Changes to a minibinder against SsgB

The target is the sporulation-specific cell division protein SsgB from Streptomyces.

Target sequence: MLVRLVGTDEVDLPLPTDLRYDIADPYAVCMTFYLGPHATTQWVLGRDLLMSGQQRLTGLGDVRAWPSRRLGVSKVCISIGPLDEAVVLEARALALDAFLRRTLDLVPLGTEHRHLDMDDIADRLLSAPGEPHP

Starting binder: LKKREGKTATEVLEELFEERPNLPYPSVYESIVRFFEELFEVMRKKAKGNPEKERRLRELIDAFYYNFILPRRLQ

In silico complex, binder last:
């Protein structure tokens, strides 16, 4: 899909973007941005953040998402980075919604834990009180 | 740190202990609550009969309540 890199000053750059969802990492969505032939950047975002950001300003710290409208078209904006250096991305709301709905067909809300190795997670957390793992 | 290969359940817990993100979204909230409920039940079974692990579990449950549950109830 195409995401728009928002340049409030001079240039809005269309940015080829892949969205990927892996059921082995059921709380996360991976966005891969293709800046050029040898320039890619990946962001891993909470699926829950993106879903809520379709409806209202969501997030804290370095990652925020909110609904927007531009030229009568519904968008979802994603801000990544500290506020004074944030990169703002704009995705079409319908495309993001279609993707997120497909992820929900694979792993419904509230069932994400079933796709994780809870025994392994529990063992790691119970064995070390502050520095459990490398 | 903004760039990640994907979040595991362990990474989610570590963020809750260190950053305390604001997550007051009802539908999203339920999936997180279900995750921790299932995780704590597994941990309770593994900690049974081991006082040190039982104490560790109580500490983790308290941290979840303080950092995640309580802020939502106060909103």
């Amino acid at each position: 899909m195409l995401v728009r890199l928002v340049g409030t000053d001079e240039v809005d750059l269309p940015l080829p973007t892949d969205l990927r969802y892996d059921i082995a990492d059921p709380y996360a969505v991976c966005m891969t941005f293709y800046l050029g032939p040898h320039a890619t950047t990946q962001w891993v975002l909470g699926r829950d953040l993106l879903m809520s950001g379709q409806q209202r300003l969501t997030g804290l710290g370095d990652v925020r998402a909110w609904p927007s409208r531009r030229l009568g078209v519904s968008k979802v904006c994603i801000s990544i980075g500290p506020l004074d250096e944030a990169v703002v991305l704009e995705a079409r709301a319908l495309a993001l919604d279609a993707f997120l709905r497909r992820t929900l067909d694979l792993v419904p809300l509230g069932t994400e834990h079933r796709h994780l190795d809870m025994d392994d997670i529990a063992d790691r957390l119970l064995s070390a009180p502050g520095e459990p793992h490398p | 740190l903004k760039k990640r290969e994907g979040k595991t359940a362990t990474e989610v817990l570590e963020e809750l202990f260190e950053e305390r993100p604001n997550l007051p979204y009802p539908s999203v909230y339920e999936s997180i609550v279900r995750f921790f409920e299932e995780l704590f039940e597994v941990m309770r079974k593994k900690a049974k009969g081991n006082p040190e692990k039982e104490r560790r579990l109580r500490e983790l449950i308290d941290a979840f309540y303080y950092n995640f549950i309580l802020p939502r109830r106060l909103q």

All structures and binding effects below were predicted by computation, and none was measured.

1. With R4T+N22S+S31M, the predicted interaction suffered. Neither the starting binder nor this candidate had a reliable pose, so no contact could explain the drop. The start remained the baseline.

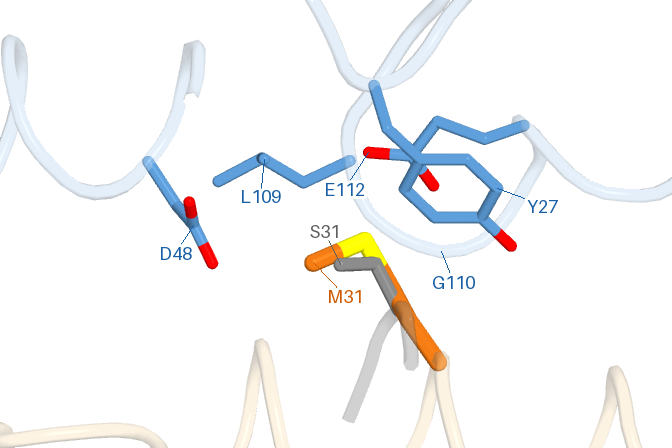
S31M near target Tyr27, Asp48 and Glu112, with the old side chain gray, the new one orange and target residues blue. In every panel, a dashed line is a polar contact in that particular model; the discussion ignores those that don't recur across predictions.

2. Relative to the baseline, A9M+F35N+L39F made predicted binding neither stronger nor weaker. Placement stayed uncertain, so moving the aromatic ring along helix 2 revealed little, and nothing was kept.

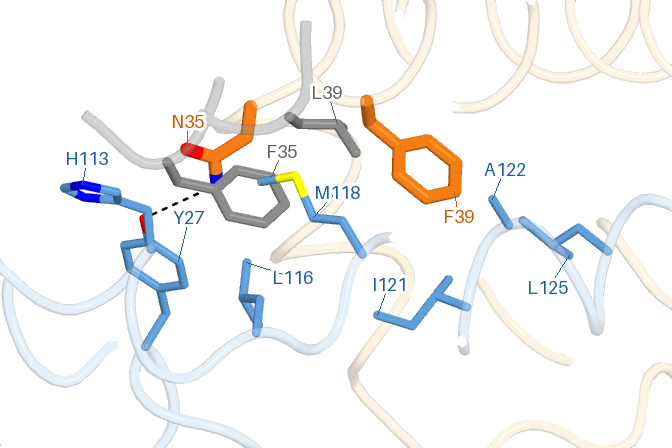
L39F and F35N near target Tyr27, Met118 and Ile121.

3. Flag on R34M+L39D+M43E+L57M: possible affinity loss in the prediction. Putting acids in place of hydrophobic helix 2 residues may have been costly, but without a trustworthy pose that was only a guess. The baseline stood.

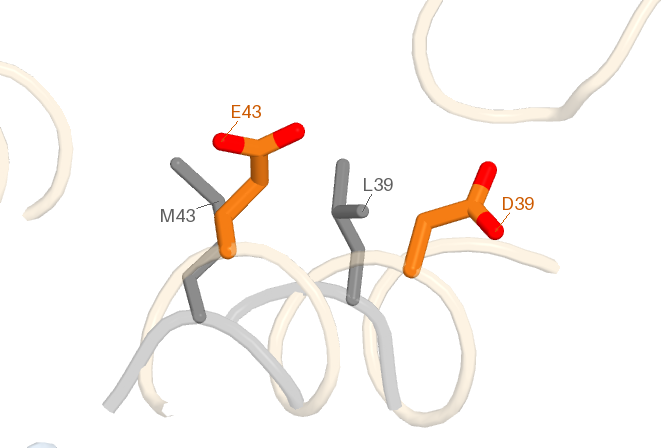
L39D and M43E, with the old binder laid onto the new pose and no target residue close enough to draw.

4. My read on T8V+M43L: probably no real difference in predicted affinity. A pose did emerge, with binder Leu43 against the target's hydrophobic Ala122, Leu125 and Leu126, and Val8 making no lasting contact. Neither change was carried forward.

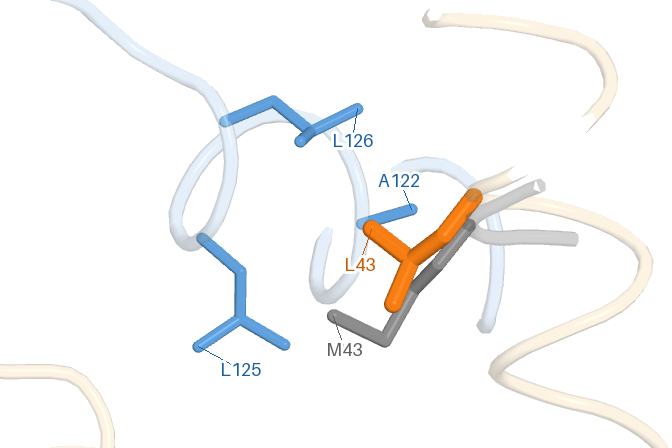
M43L beside target Ala122, Leu125 and Leu126.

5. The modelled interaction benefited from S27G, which became the baseline. In place of the start's uncertain docking, binder Gly27 in helix 2 now grazed target Thr58 and Leu60. Removing the side chain may have allowed a closer approach.

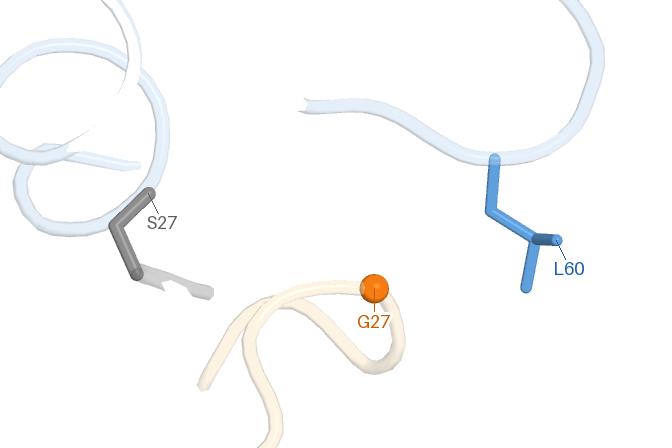
S27G near target Leu60, with the old binder laid onto the new pose.

6. P21F+E38D made predicted binding stronger and was kept. Binder loop residue 21, previously without steady contact, now brushed target Asp25, Ala28 and Val44. Glu38 had rested on target His113, whereas the shorter Asp38 hydrogen-bonded to target Tyr27, despite the like charge of Glu112 nearby. The pose also shifted, bringing binder Leu23 and Val28 against target Val44, so neither change could take sole credit.

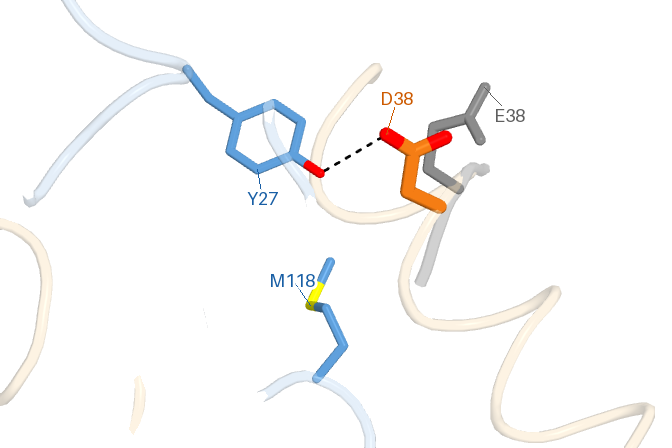
E38D near target Tyr27 and Met118, with the old binder laid onto the new pose.

7. Flag on K2R+E30D+L60P+R73K: a large predicted affinity loss, so it was dropped. The pose became unreliable. Binder Glu30 had hydrogen-bonded to the target backbone at Asp62 and Val63, and binder Leu60 had leaned on target Leu125, while Lys2 and Arg73 had contributed little contact. Aspartate may have been too short, or proline may have disrupted helix 3.

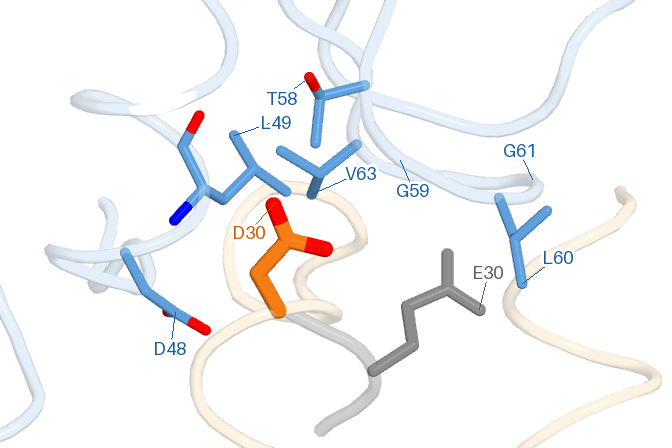
E30D near target Leu49, Gly61 and Val63, with the variant laid onto the earlier pose.

8. My read on V12A+Y25S: probably a gain in predicted affinity, making it the baseline. Binder residue 12 loosened its contact with target Leu125, and residue 25 traded a light touch on target Gly81 and Pro82 for one on Trp43 and Val44. The smaller side chains perhaps let the binder resettle: in the shifted pose, its Arg34 formed a salt bridge with target Glu112 and its Ser31 met Tyr27, though some hydrogen bonds to the target backbone were lost.

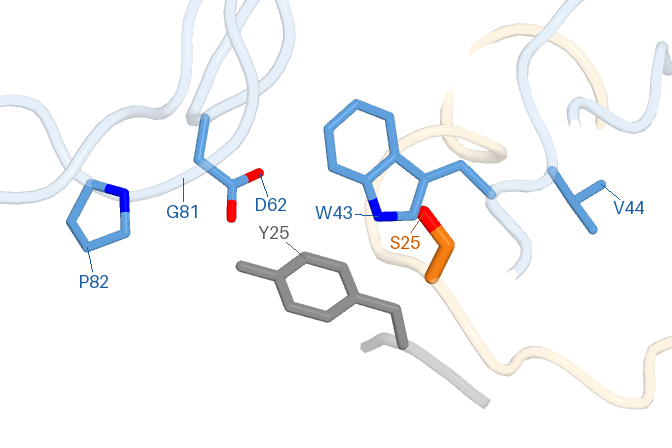
Y25S near target Trp43, Val44, Gly81 and Pro82.

9. The predicted interaction was essentially unaffected by R73L. This helix 3 position had no steady target contact as either arginine or leucine, which probably explains the indifference. Arg73 stayed.

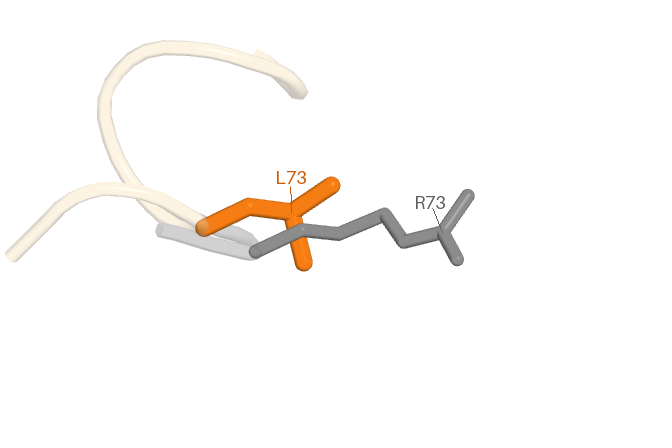
R73L, with no target residue close enough to draw.

10. Relative to the baseline, V28A+S31A+F35L strengthened modelled binding and was adopted. Binder Val28 had sat against target Val44, and Ala28 now made a backbone-to-backbone hydrogen bond with it. Ala31 kept serine's contact with target Tyr27, while Leu35 kept Tyr27 and Met118 but gave up Leu116. Trimming this face of helix 2 plausibly improved the fit, and binder Arg20 also gained a hydrogen bond to the backbone of target Ala24.

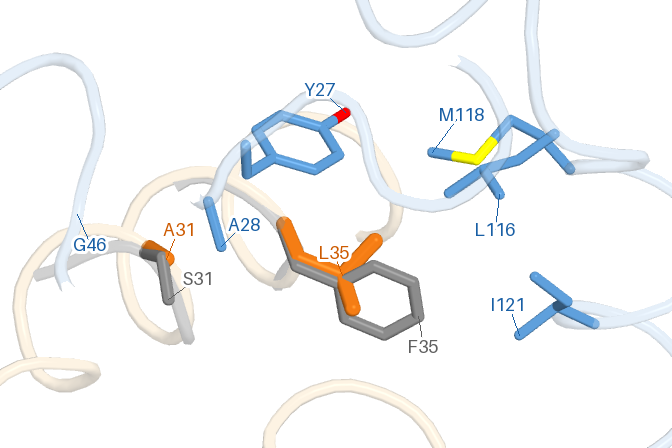
F35L and S31A near target Tyr27, Ala28 and Met118.

11. Flag on R20E+E30Q+D38E+E52Q: a steep fall in predicted affinity, and the baseline held. Reversing the charge at binder position 20 exchanged the bonds to target Ala24 and Asp25 for a salt bridge with Arg124. Gln30 only skimmed target Leu49, where Glu30 had packed, and the longer Glu38 lost the hydrogen bond to target Tyr27. Removing Glu52's like-charge pairing with target Glu131 evidently did not compensate.

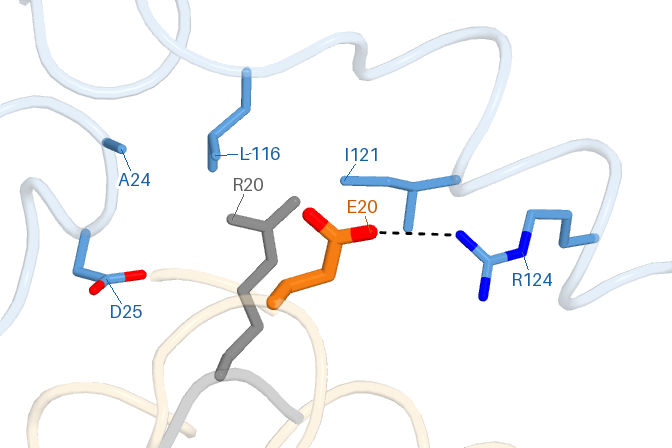
R20E near target Ala24, Asp25 and Arg124.

12. My read on E30R+L35T+E52Y: probably much weaker binding, going by the prediction. Binder Arg30 lost glutamate's contact with target Leu49, and Tyr52 found no partner. Thr35 hydrogen-bonded to target Tyr27, but that seemed a poor trade for leucine's hydrophobic contact with Tyr27 and Met118. The pose moved, breaking the bonds from binder Arg20 and Ser25 to the target backbone. Nothing was kept.

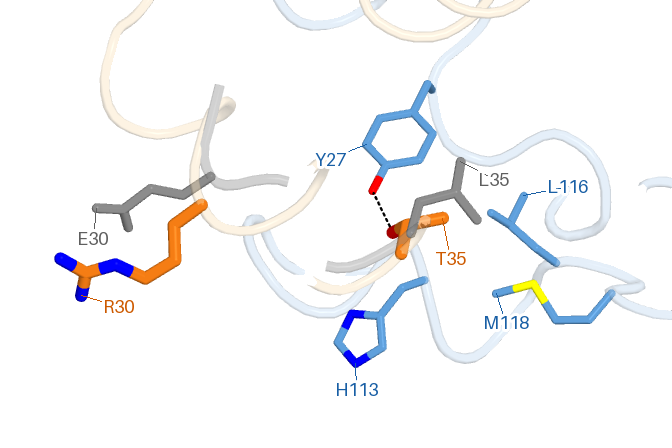
L35T and E30R with target Tyr27 and Met118, the old binder laid onto the new pose.

13. The predicted interaction suffered badly with A31S+L39I, which was discarded. Binder Ser31 added a hydrogen bond to the backbone of target Tyr27, and Ile39 added target Ala122 to leucine's contacts with Met118 and Ile121. Those additions did not explain the loss. Burying a hydroxyl or putting a beta-branched residue in the helix might have been responsible.

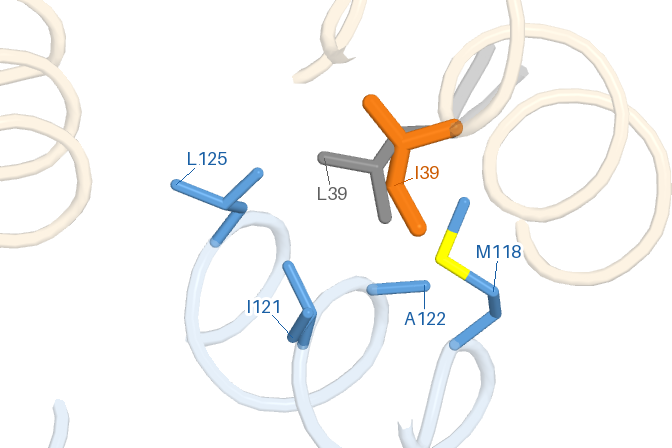
L39I beside target Met118, Ile121 and Ala122.

14. L39A left predicted binding about level with the baseline and was not adopted. Alanine hardly reached target Met118 and Ile121, and the backbone hydrogen bond from binder Gly27 to target Gly46 disappeared. Gains in helix 1 may have offset this, with Leu13 meeting target Leu125 and Glu19 forming a salt bridge with target Arg124.

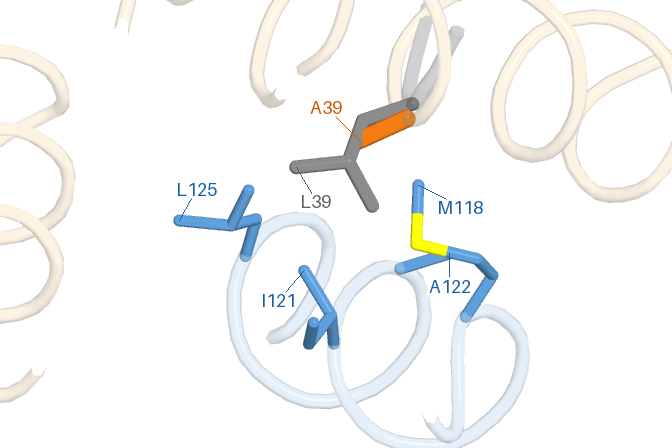
L39A beside target Met118, Ile121 and Leu125.

15. Flag on K7E+N22P+L39A+K45R: possible affinity gain in the prediction, and it became the baseline. Binder Glu7 settled against target Pro129, which lysine had only brushed, while positions 22 and 45 stayed without steady contact. Ala39 brought much the same rearrangement as before, now with binder Leu16 on target Leu125 too. Since L39A alone was neutral, the gain presumably needed at least one of its companions; Pro22, for example, might have stiffened its loop.

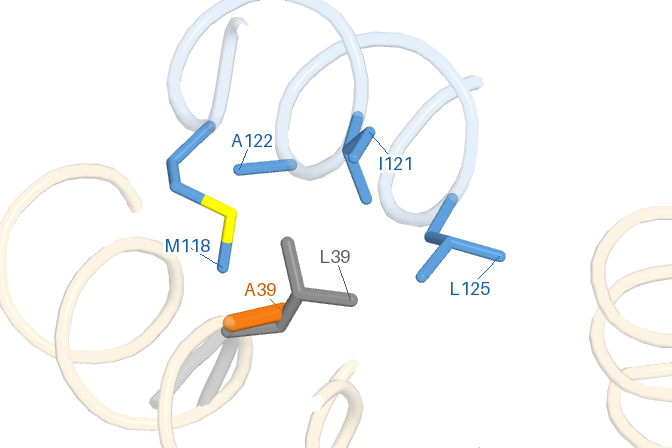
L39A in this candidate, near target Met118, Ile121 and Leu125.

16. My read on L13I+E30K: probably a large loss of predicted affinity, so the baseline stayed. Binder Ile13 kept only a faint contact with target Leu125, and Lys30 no longer reached target Leu49. The pose shifted, costing binder Leu16 its place on Leu125 and Arg20 its salt bridge with target Asp25. Either change could have driven this.

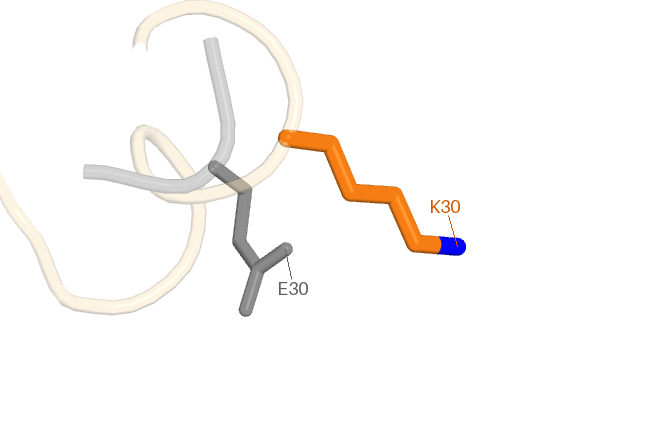
E30K, with the old binder laid onto the new pose and no target residue close enough to draw.

The best design was candidate 15, predicted to bind far better than the start and with a confidently modelled interface. It carried K7E+V12A+P21F+N22P+Y25S+S27G+V28A+S31A+F35L+E38D+L39A+K45R.

Final binder: LKKREGETATEALEELFEERFPLPSPGAYEAIVRLFEDAFEVMRRKAKGNPEKERRLRELIDAFYYNFILPRRLQ

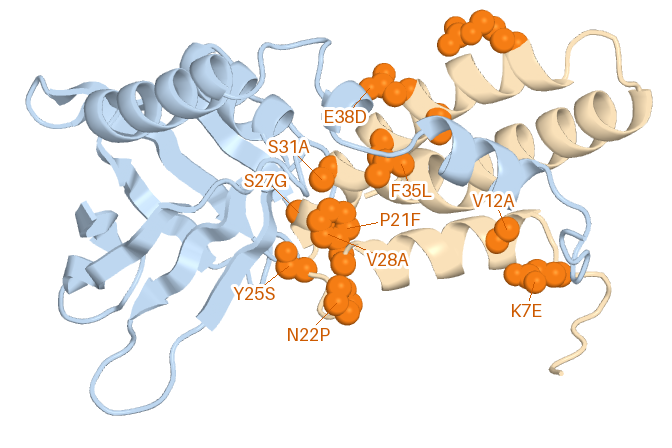
The final complex, with the target pale blue, the binder pale orange and side chains that differ from the start as orange spheres.

The predictions favored hydrophobic cover for the target's helix from Met118 to Leu126, supplied by binder Leu13, Leu16, Val42, Met43 and Leu60. Near the target's Val44 strand, they favored small residues at binder positions 25, 27 and 28, with Ser25 and Ala28 bonding to its backbone and Phe21 alongside. Target Tyr27 was best served by binder Ala31, a hydrophobic Leu35 and a short, hydrogen-bonding Asp38.

Salt bridges completed the modelled interface: binder Glu19 with target Arg124, Arg20 with Asp25, Arg34 with Asp48 and Glu112, and Lys46 with Asp119 and Asp123. Binder Arg56 also bonded to the target backbone at Leu125 and Ser127.

The predictions argued most consistently against replacing binder Glu30, which lay against target Leu49: every candidate with Asp, Gln, Arg or Lys there fared far worse. Other suspects were Ile13, Glu20, Ser31, Thr35, Glu38, Ile39 and Pro60 in the binder. All of these, including the position 30 changes, came with other changes, so their individual costs remain uncertain.